# Recognizing a CENP-V/GFA domain with a nanobody

A protein surface that mixes charged side chains with exposed backbone poses a problem of exchange. Its polar groups are already satisfied by water, so a binder that covers them must offer replacement partners at suitable distances and angles. The surface considered here belongs to a bacterial CENP-V/GFA domain-containing protein, and the binder is a 120-residue nanobody. All structures and effects described are computed by a structure prediction model, and none was measured in a laboratory.

Target sequence: MSADQIYTGSCLCGGIRYEIHGEIGPVLLCHCQRCRKANGTAYASNAPIKVSDFRITQGEHLLKKYSSTETTTRCFCSECAAPIISIKTDTPDLYRLRIGTLDTPLQQKPTQHIFVGSKAEWETICDDLPQYDTRP

Starting nanobody: EVQLVESGGGLVQAGGSLRLSCAASGFTFSAYAMYWYRQAPGKEREWVAAISRGGRTDYADSVKGRFTISRDNSKNTVYLQMNSLKPEDTAVYYCNVKVLFEGEGAEDYWGQGTQVTVSS

Computed backbone of the complex, before any changes:
Amino acid sequence: MSADQIYTGSCLCGGIRYEIHGEIGPVLLCHCQRCRKANGTAYASNAPIKVSDFRITQGEHLLKKYSSTETTTRCFCSECAAPIISIKTDTPDLYRLRIGTLDTPLQQKPTQHIFVGSKAEWETICDDLPQYDTRP
Amino acid sequence: EVQLVESGGGLVQAGGSLRLSCAASGFTFSAYAMYWYRQAPGKEREWVAAISRGGRTDYADSVKGRFTISRDNSKNTVYLQMNSLKPEDTAVYYCNVKVLFEGEGAEDYWGQGTQVTVSS
Repeated sequence: MSADQIYTGSCLCGGIRYEIHGEIGPVLLCHCQRCRKANGTAYASNAPIKVSDFRITQGEHLLKKYSSTETTTRCFCSECAAPIISIKTDTPDLYRLRIGTLDTPLQQKPTQHIFVGSKAEWETICDDLPQYDTRP
Repeated sequence: EVQLVESGGGLVQAGGSLRLSCAASGFTFSAYAMYWYRQAPGKEREWVAAISRGGRTDYADSVKGRFTISRDNSKNTVYLQMNSLKPEDTAVYYCNVKVLFEGEGAEDYWGQGTQVTVSS
């Protein structure tokens, strides 16, 4: 009865709108070079969500896909470039949400830094979160 | 301040046509997707049509082939051409945009609506 959390989000131009009907998993800060290039940032802020919980309510036709490797596909708005999700073949029931596109406030905080072995030389991590060269 | 003002509604016989307009102000119109929704008495508001900032369009199944959304960025206006109208199209039609203002987040804005009544 009260278990159904709904989060909403959108791209920068508002042409893509989505809903998440369920929980958002732990937020990870990923320093891998592909994440850095795909987002133009020092790291990506990602959280896993179930594919079955994710629904594009507007603008599915605007969502462009780019398969950056044989195992990773990145989805973004073709009209404003906002990255939305990424998909990995080894976890086909999960999307990795770019939490910066949420419109609903997210209460949880990042839990760890991964792929710190690829961290940008110009970035300094100043928190006390666990750091992993690849994964824990 | 974001304002959306719909016009062009009215009473029309089944099979007829109407053209709705939504004049927008208070934001950079050309940077955003625009939407039409409608709400019939006793029903939830439902999406009708969308037009992206780049002009790509999409429609609810119930109106495909009969309705056409368009935009004129020079006039800050979005249109809904409604042809082959049916009594089930009777509703208040609303213009909608989700606009991001720094510090406030992305918010939905709605017009006051314009009544469309299709008589059998």

Numbering is sequential along each chain and follows no antibody scheme. Target residues are always identified as such, and all others belong to the binder.

In the starting model, CDR1 lies against the target's C13–G15 loop, while framework residue W47 hydrogen-bonds to target Q58. CDR2 meets target H61, L62 and E79, and CDR3 pairs charges with target R17 and D103. Each step mutates the parent sequence, the best design so far, and is compared with it.

## CDR2 and the charged contacts

Step 1 is T57P, at a CDR2 threonine that only grazes target H61. The mutation is predicted to render the binder neither more nor less potent at binding the target, and the parent stays. Proline is equally peripheral, although neighboring R56 leaves target H61 and L62 for a hydrogen bond to target S78 and a salt bridge with target E79. These gains and losses may cancel.

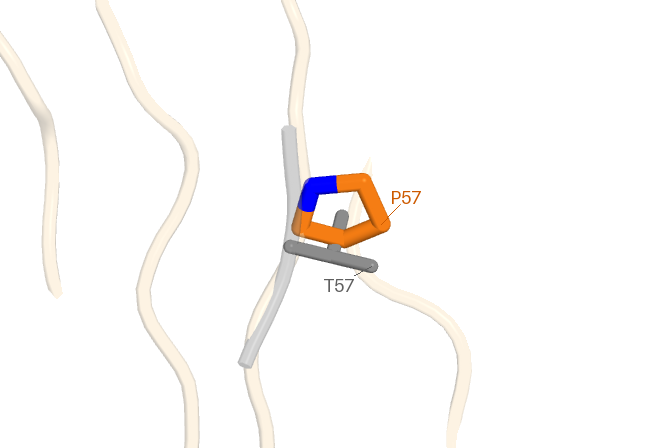
T57P, with no target residue near enough to draw; close-ups show the old side chain in gray, the new one in orange and target residues in blue. The close-ups each come from a single predicted structure, whose polar contacts are dashed; the text follows the consensus of the predictions, so the two can differ.

Step 2 is G54R/D108E. The backbone of G54 hydrogen-bonds to target E79, and D108 in CDR3 forms a salt bridge with target R17. In the computed complex, the variant binds more favorably than the parent sequence, and both mutations are carried forward. Those interactions survive, and R54 and S52 now rest against target E79, though R53 loses some contacts. Framework Y37 gains a hydrogen bond to target Q58. A cation beside the target's acid and a longer reach toward its arginine are both plausible benefits, which this step cannot separate.

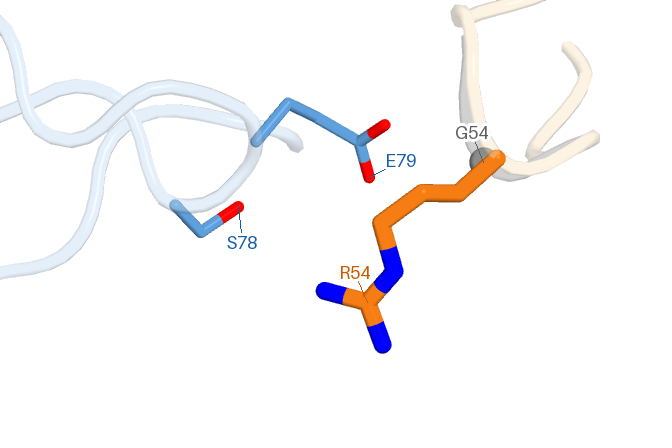
G54R beside target S78 and E79.

## The surface around target G14 and R17

Step 3 is Y32M/Y35E/K98Y. Y32 lies against target C13. Y35 hydrogen-bonds to the backbone of target G14 and G15 and touches target R17 and Q58, while K98 contacts target S10 and pairs with target D103. Given these mutations, the binder is expected to bind worse, so they are dropped. M32 keeps its contact, E35 trades the backbone bonds for a salt bridge with target R17, and Y98 spreads over the surface and hydrogen-bonds to target D103. The new ion pair may not repay the polar contacts surrendered.

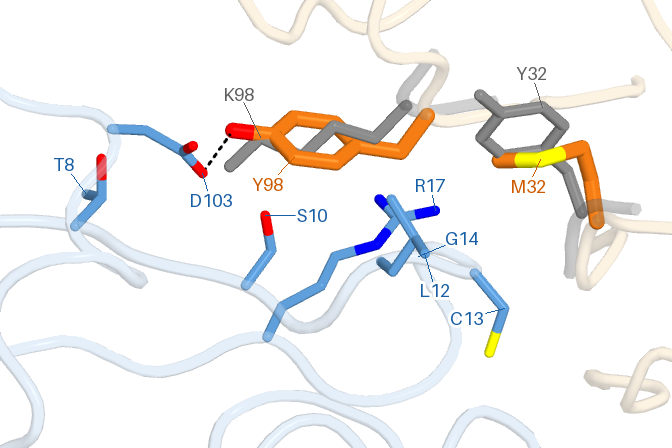
K98Y and Y32M with target S10, C13, R17, D103 and their neighbors.

Step 4 is K98L alone, replacing the lysine that pairs with target D103. The modelled binder is about as potent as before, and the parent is retained. Leucine leans on target R17, while the salt bridge and the bond from Y37 to target Q58 disappear. That bridge therefore seems dispensable, perhaps because an exposed ion pair gains little over hydration and nonpolar contact can replace it.

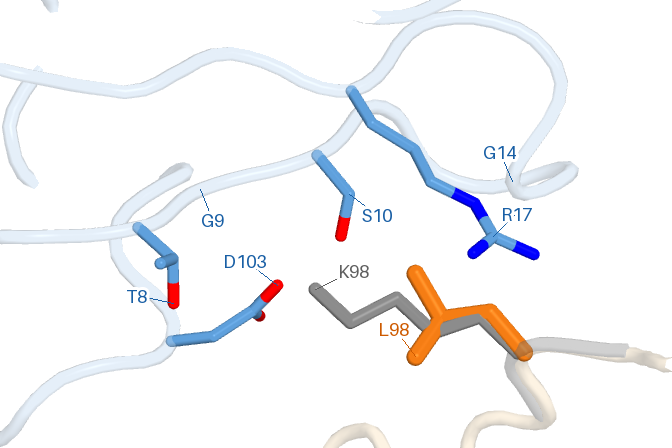
K98L near target S10, R17 and D103.

Step 5 is Y35W, replacing the tyrosine bonded to the backbone of target G14 and G15. In the calculations, this variant binds far less favorably than the parent sequence and is discarded. The model cannot place it reliably, so its contacts are unknown. Tryptophan lacks the hydroxyl, and its larger ring probably crowds the target loop.

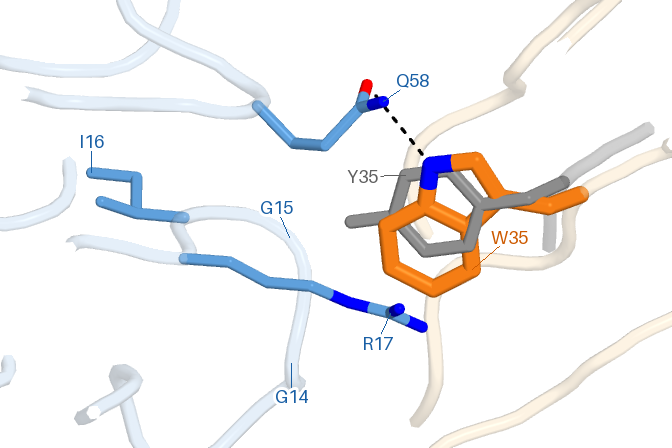
Y35W with target G14, G15, I16, R17 and Q58.

## Where CDR1 and CDR2 meet the target loops

Step 6 is Y35F/S52P/R53K. Besides the backbone-bonding tyrosine, it alters S52, which touches target L62 and hydrogen-bonds to target E79, and R53, which bonds to that glutamate's backbone. With these changes the binder is predicted to bind worse, and none is kept. F35 and P52 retain packing without the hydrogen bonds, and K53 lies against target C13 instead. Lost polar pairing is a likely cause, but no single mutation can be blamed.

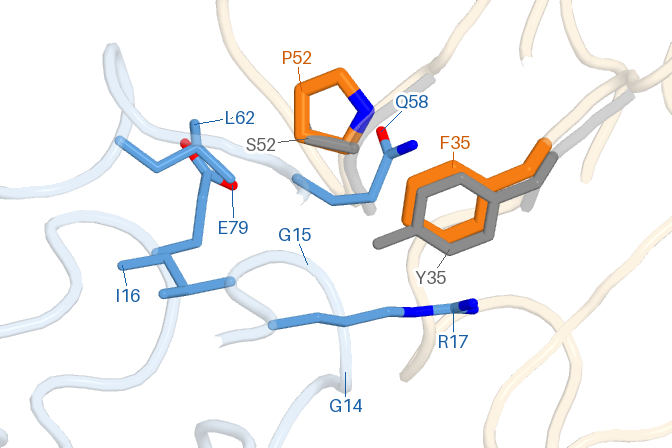
Y35F and S52P with target G15, R17, Q58, L62 and E79.

Step 7 is R54K/E108Q, at the arginine resting on target E79 and the glutamate paired with target R17. The combination renders the binder far less potent in the prediction and is rejected. K54 preserves the arginine's contacts, whereas Q108 offers a neutral hydrogen bond in place of the salt bridge, and K98 loses packing against target D103. The missing charge at 108 is the more evident suspect, although the lysine may contribute.

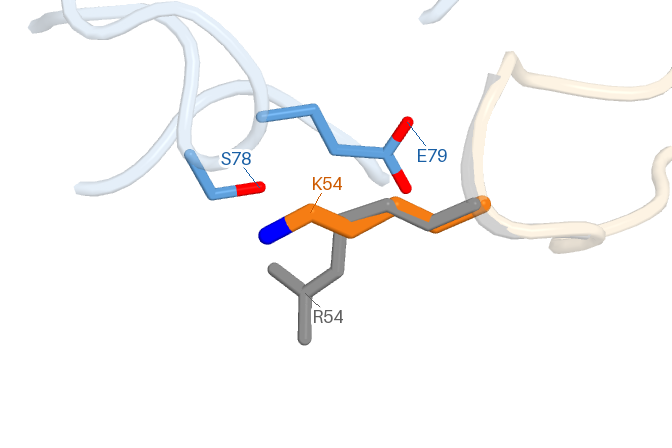
R54K beside target S78 and E79.

Step 8 is A33L, at an alanine whose backbone hydrogen-bonds to the backbone of target C13. The modelled variant binds much less favorably than the parent sequence, so alanine stays. No dependable binding geometry emerges. A bond between backbones demands a close approach, which probably leaves too little room for leucine.

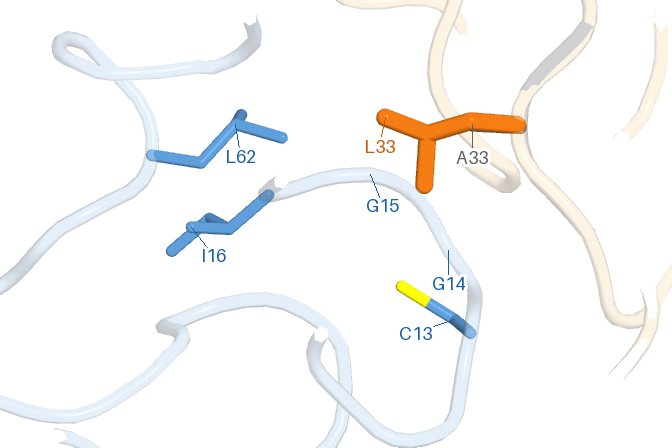
A33L, laid onto the parent's pose, with target C13, G14, G15, I16 and L62.

Step 9 is R53L/K98Y/G105P. R53 bonds to the backbone of target E79, K98 pairs with target D103, and G105 has no lasting target contact. If the binder receives all three, it is expected to bind worse, and the parent stands. L53 touches target C13 and E79 without the hydrogen bond, Y98 replaces the salt bridge with a hydrogen bond, and P105 still has no steady partner. Losing cations near the target's acids may be costly, as may stiffening CDR3.

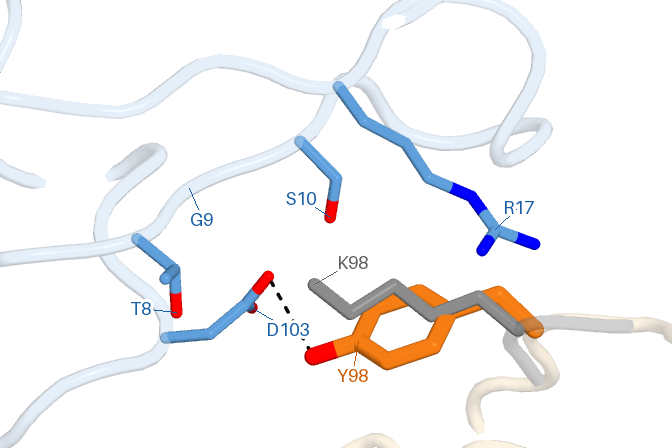
K98Y near target S10, R17 and D103.

Step 10 is Y32P/R56F. Y32 covers target C13, while R56 lies along target H61 and L62 and hydrogen-bonds to target S78 and the backbone of target H61. The pair is computed to make the binder far less potent and is set aside. The complex is too uncertain for contacts to be read. Proline might distort the backbone next to A33, and phenylalanine cannot supply arginine's side-chain hydrogen bonds.

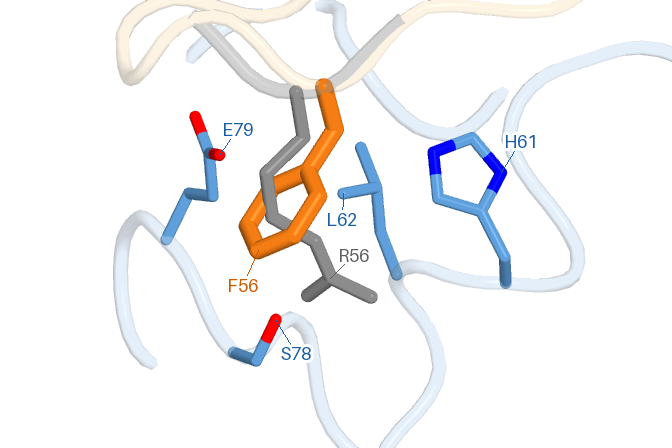
R56F with target H61, L62, S78 and E79.

Step 11 is Y35T, again at the tyrosine spanning target G14, G15, R17 and Q58. In models of the complex, the variant binds more favorably than the parent sequence and replaces it. Threonine gives up the backbone bonds and hydrogen-bonds to target Q58. Around that glutamine, A50 gains contact, Y37 loses its hydrogen bond and W47 loses its packing. Tyrosine's bonds thus appear replaceable: a small, neutral residue with its own polar partner may fit more comfortably, a combination that tryptophan, phenylalanine and glutamate do not offer.

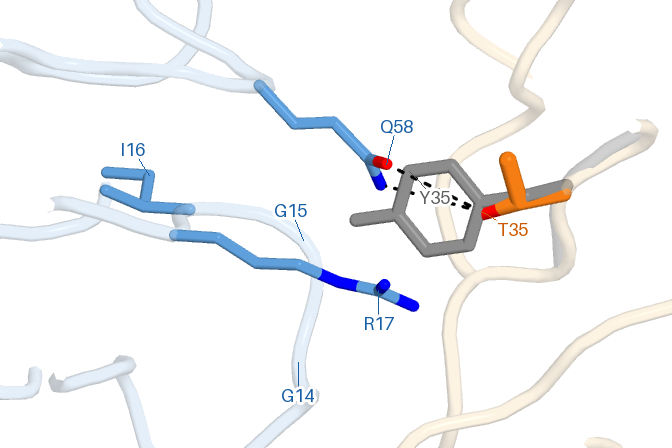
Y35T with target G14, G15, I16, R17 and Q58.

## The charged flanks and the rim

Step 12 is R53L/E108D, changing the arginine bonded to the backbone of target E79 and the glutamate paired with target R17. Given this pair, the binder is predicted to bind far worse, and neither mutation is retained. L53 again makes only packing contacts, D108 keeps the salt bridge, and W47 loses its hydrogen bond to target Q58. Removing the arginine is a plausible cause, though the shorter acid could also strain the fit.

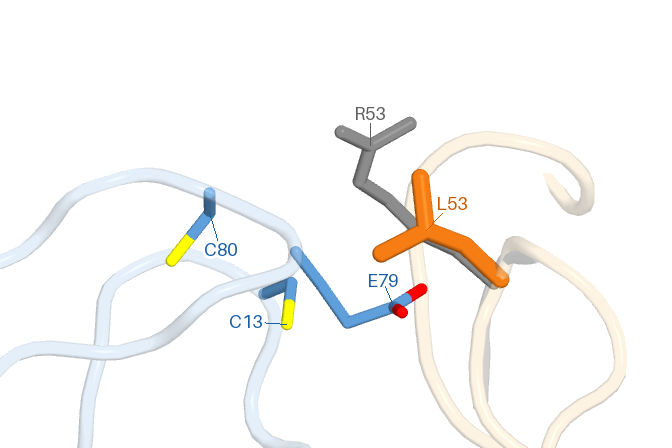
R53L with target C13, E79 and C80.

Step 13 is A31S/K98L/E108D. A31 brushes target C13, K98 touches target S10 and R17 and pairs with target D103, and E108 pairs with target R17. The variant's computed binding is less favorable than that of the parent sequence, which is kept. S31 remains marginal, L98 contacts only target R17, and D108 holds the salt bridge. Because K98L alone was neutral in an earlier parent, suspicion falls on the shortened acid, without proof.

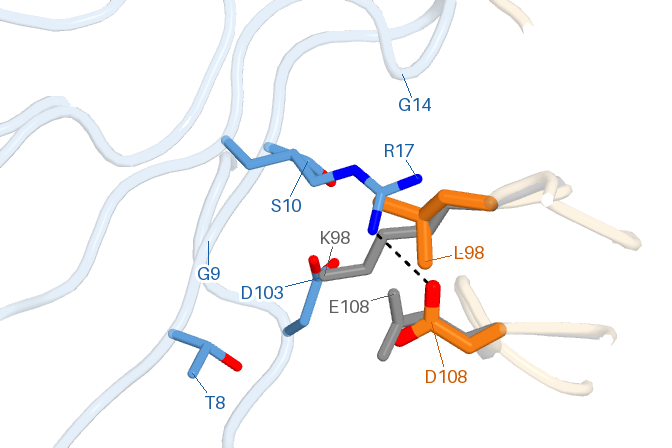
K98L and E108D near target S10, R17 and D103.

Step 14 is T57N, at the threonine skirting target H61. It leaves predicted binding potency essentially unchanged and is not adopted. Asparagine makes the same glancing contact. As with proline, the side chain seems too peripheral to matter much.

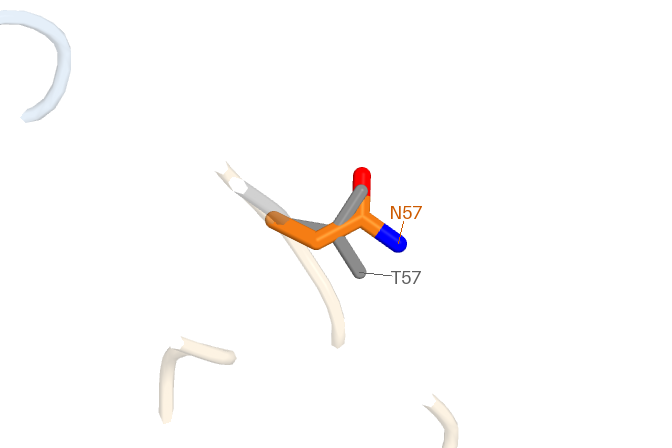
T57N, with no target residue close enough to be shown.

Step 15 is K98L/L100N/E104K, all in CDR3. K98 pairs with target D103, L100 scarcely reaches target L12, and E104 has no stable target partner. In the predicted complex, the variant binds more favorably than the parent sequence and becomes the new parent. L98 rests on target R17, N100 lies against target L12 and hydrogen-bonds to its backbone, and A106 settles against target D103. K104 makes no persistent contact. The new backbone bond is an attractive explanation, given that K98L was neutral earlier, but altered loop shape or charge may share the credit.

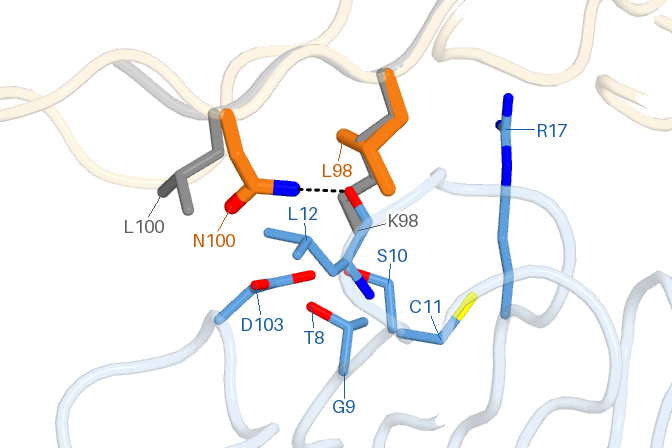
K98L and L100N with target S10, L12, R17 and D103.

Step 16 is R53D, at the arginine that lies against target E79 and bonds to its backbone. With this mutation the binder is expected to bind far worse, so arginine stays. D53 puts a negative charge near target E79, and R54 loses its backbone hydrogen bond to that residue. Repulsion and the lost bonds probably outweigh a new salt bridge from R56 to the same glutamate.

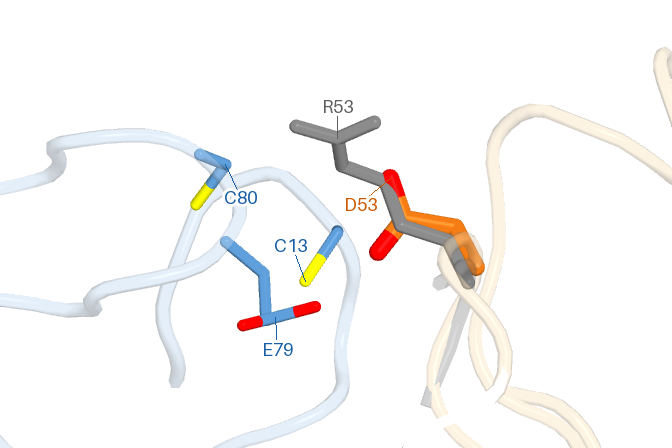
R53D with target C13, E79 and C80.

## The interface as a whole

The best design is the product of step 15. It carries Y35T/G54R/K98L/L100N/E104K/D108E and is predicted to bind far better than the starting nanobody, with a confidently modelled interface.

Final sequence: EVQLVESGGGLVQAGGSLRLSCAASGFTFSAYAMTWYRQAPGKEREWVAAISRRGRTDYADSVKGRFTISRDNSKNTVYLQMNSLKPEDTAVYYCNVLVNFEGKGAEEYWGQGTQVTVSS

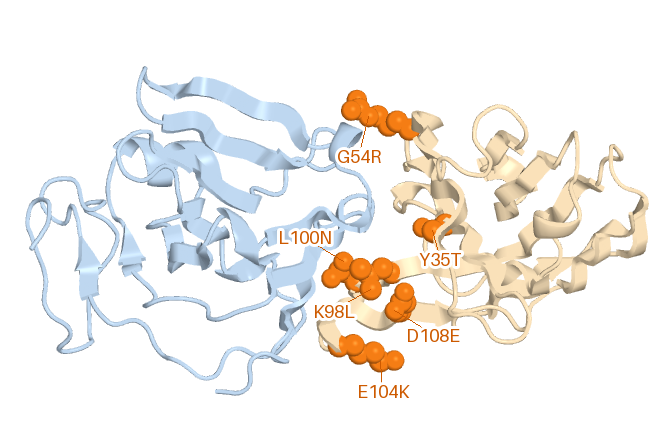
The whole final complex, with the target in pale blue, the binder in pale orange and side chains that differ from the start as orange spheres.

The predictions favor complementary charge on both flanks of this site. Around target E79 they favor a positive CDR2 rich in hydrogen-bond donors: S52, R53 and R54, the last forming a salt bridge with it in the final model, while R56 covers target H61 and L62. Opposite target R17 they favor glutamate at 108, although that position was only changed alongside others.

Between the flanks, the models prefer small residues, with alanine at 33 allowing backbone pairing with target C13 and threonine at 35 joining W47 in bonding to target Q58. In CDR3, leucine is tolerated at 98 and is favored in combination with K104 and with N100, which reaches the backbone of target L12. Position 57 is indifferent to the replacements tried.

The clearest predicted liabilities are leucine at 33, tryptophan at 35 and a negative charge at 53. Combined mutations also caution against shortening or neutralizing E108, stripping donors from CDR2, and placing proline at 32 or 52.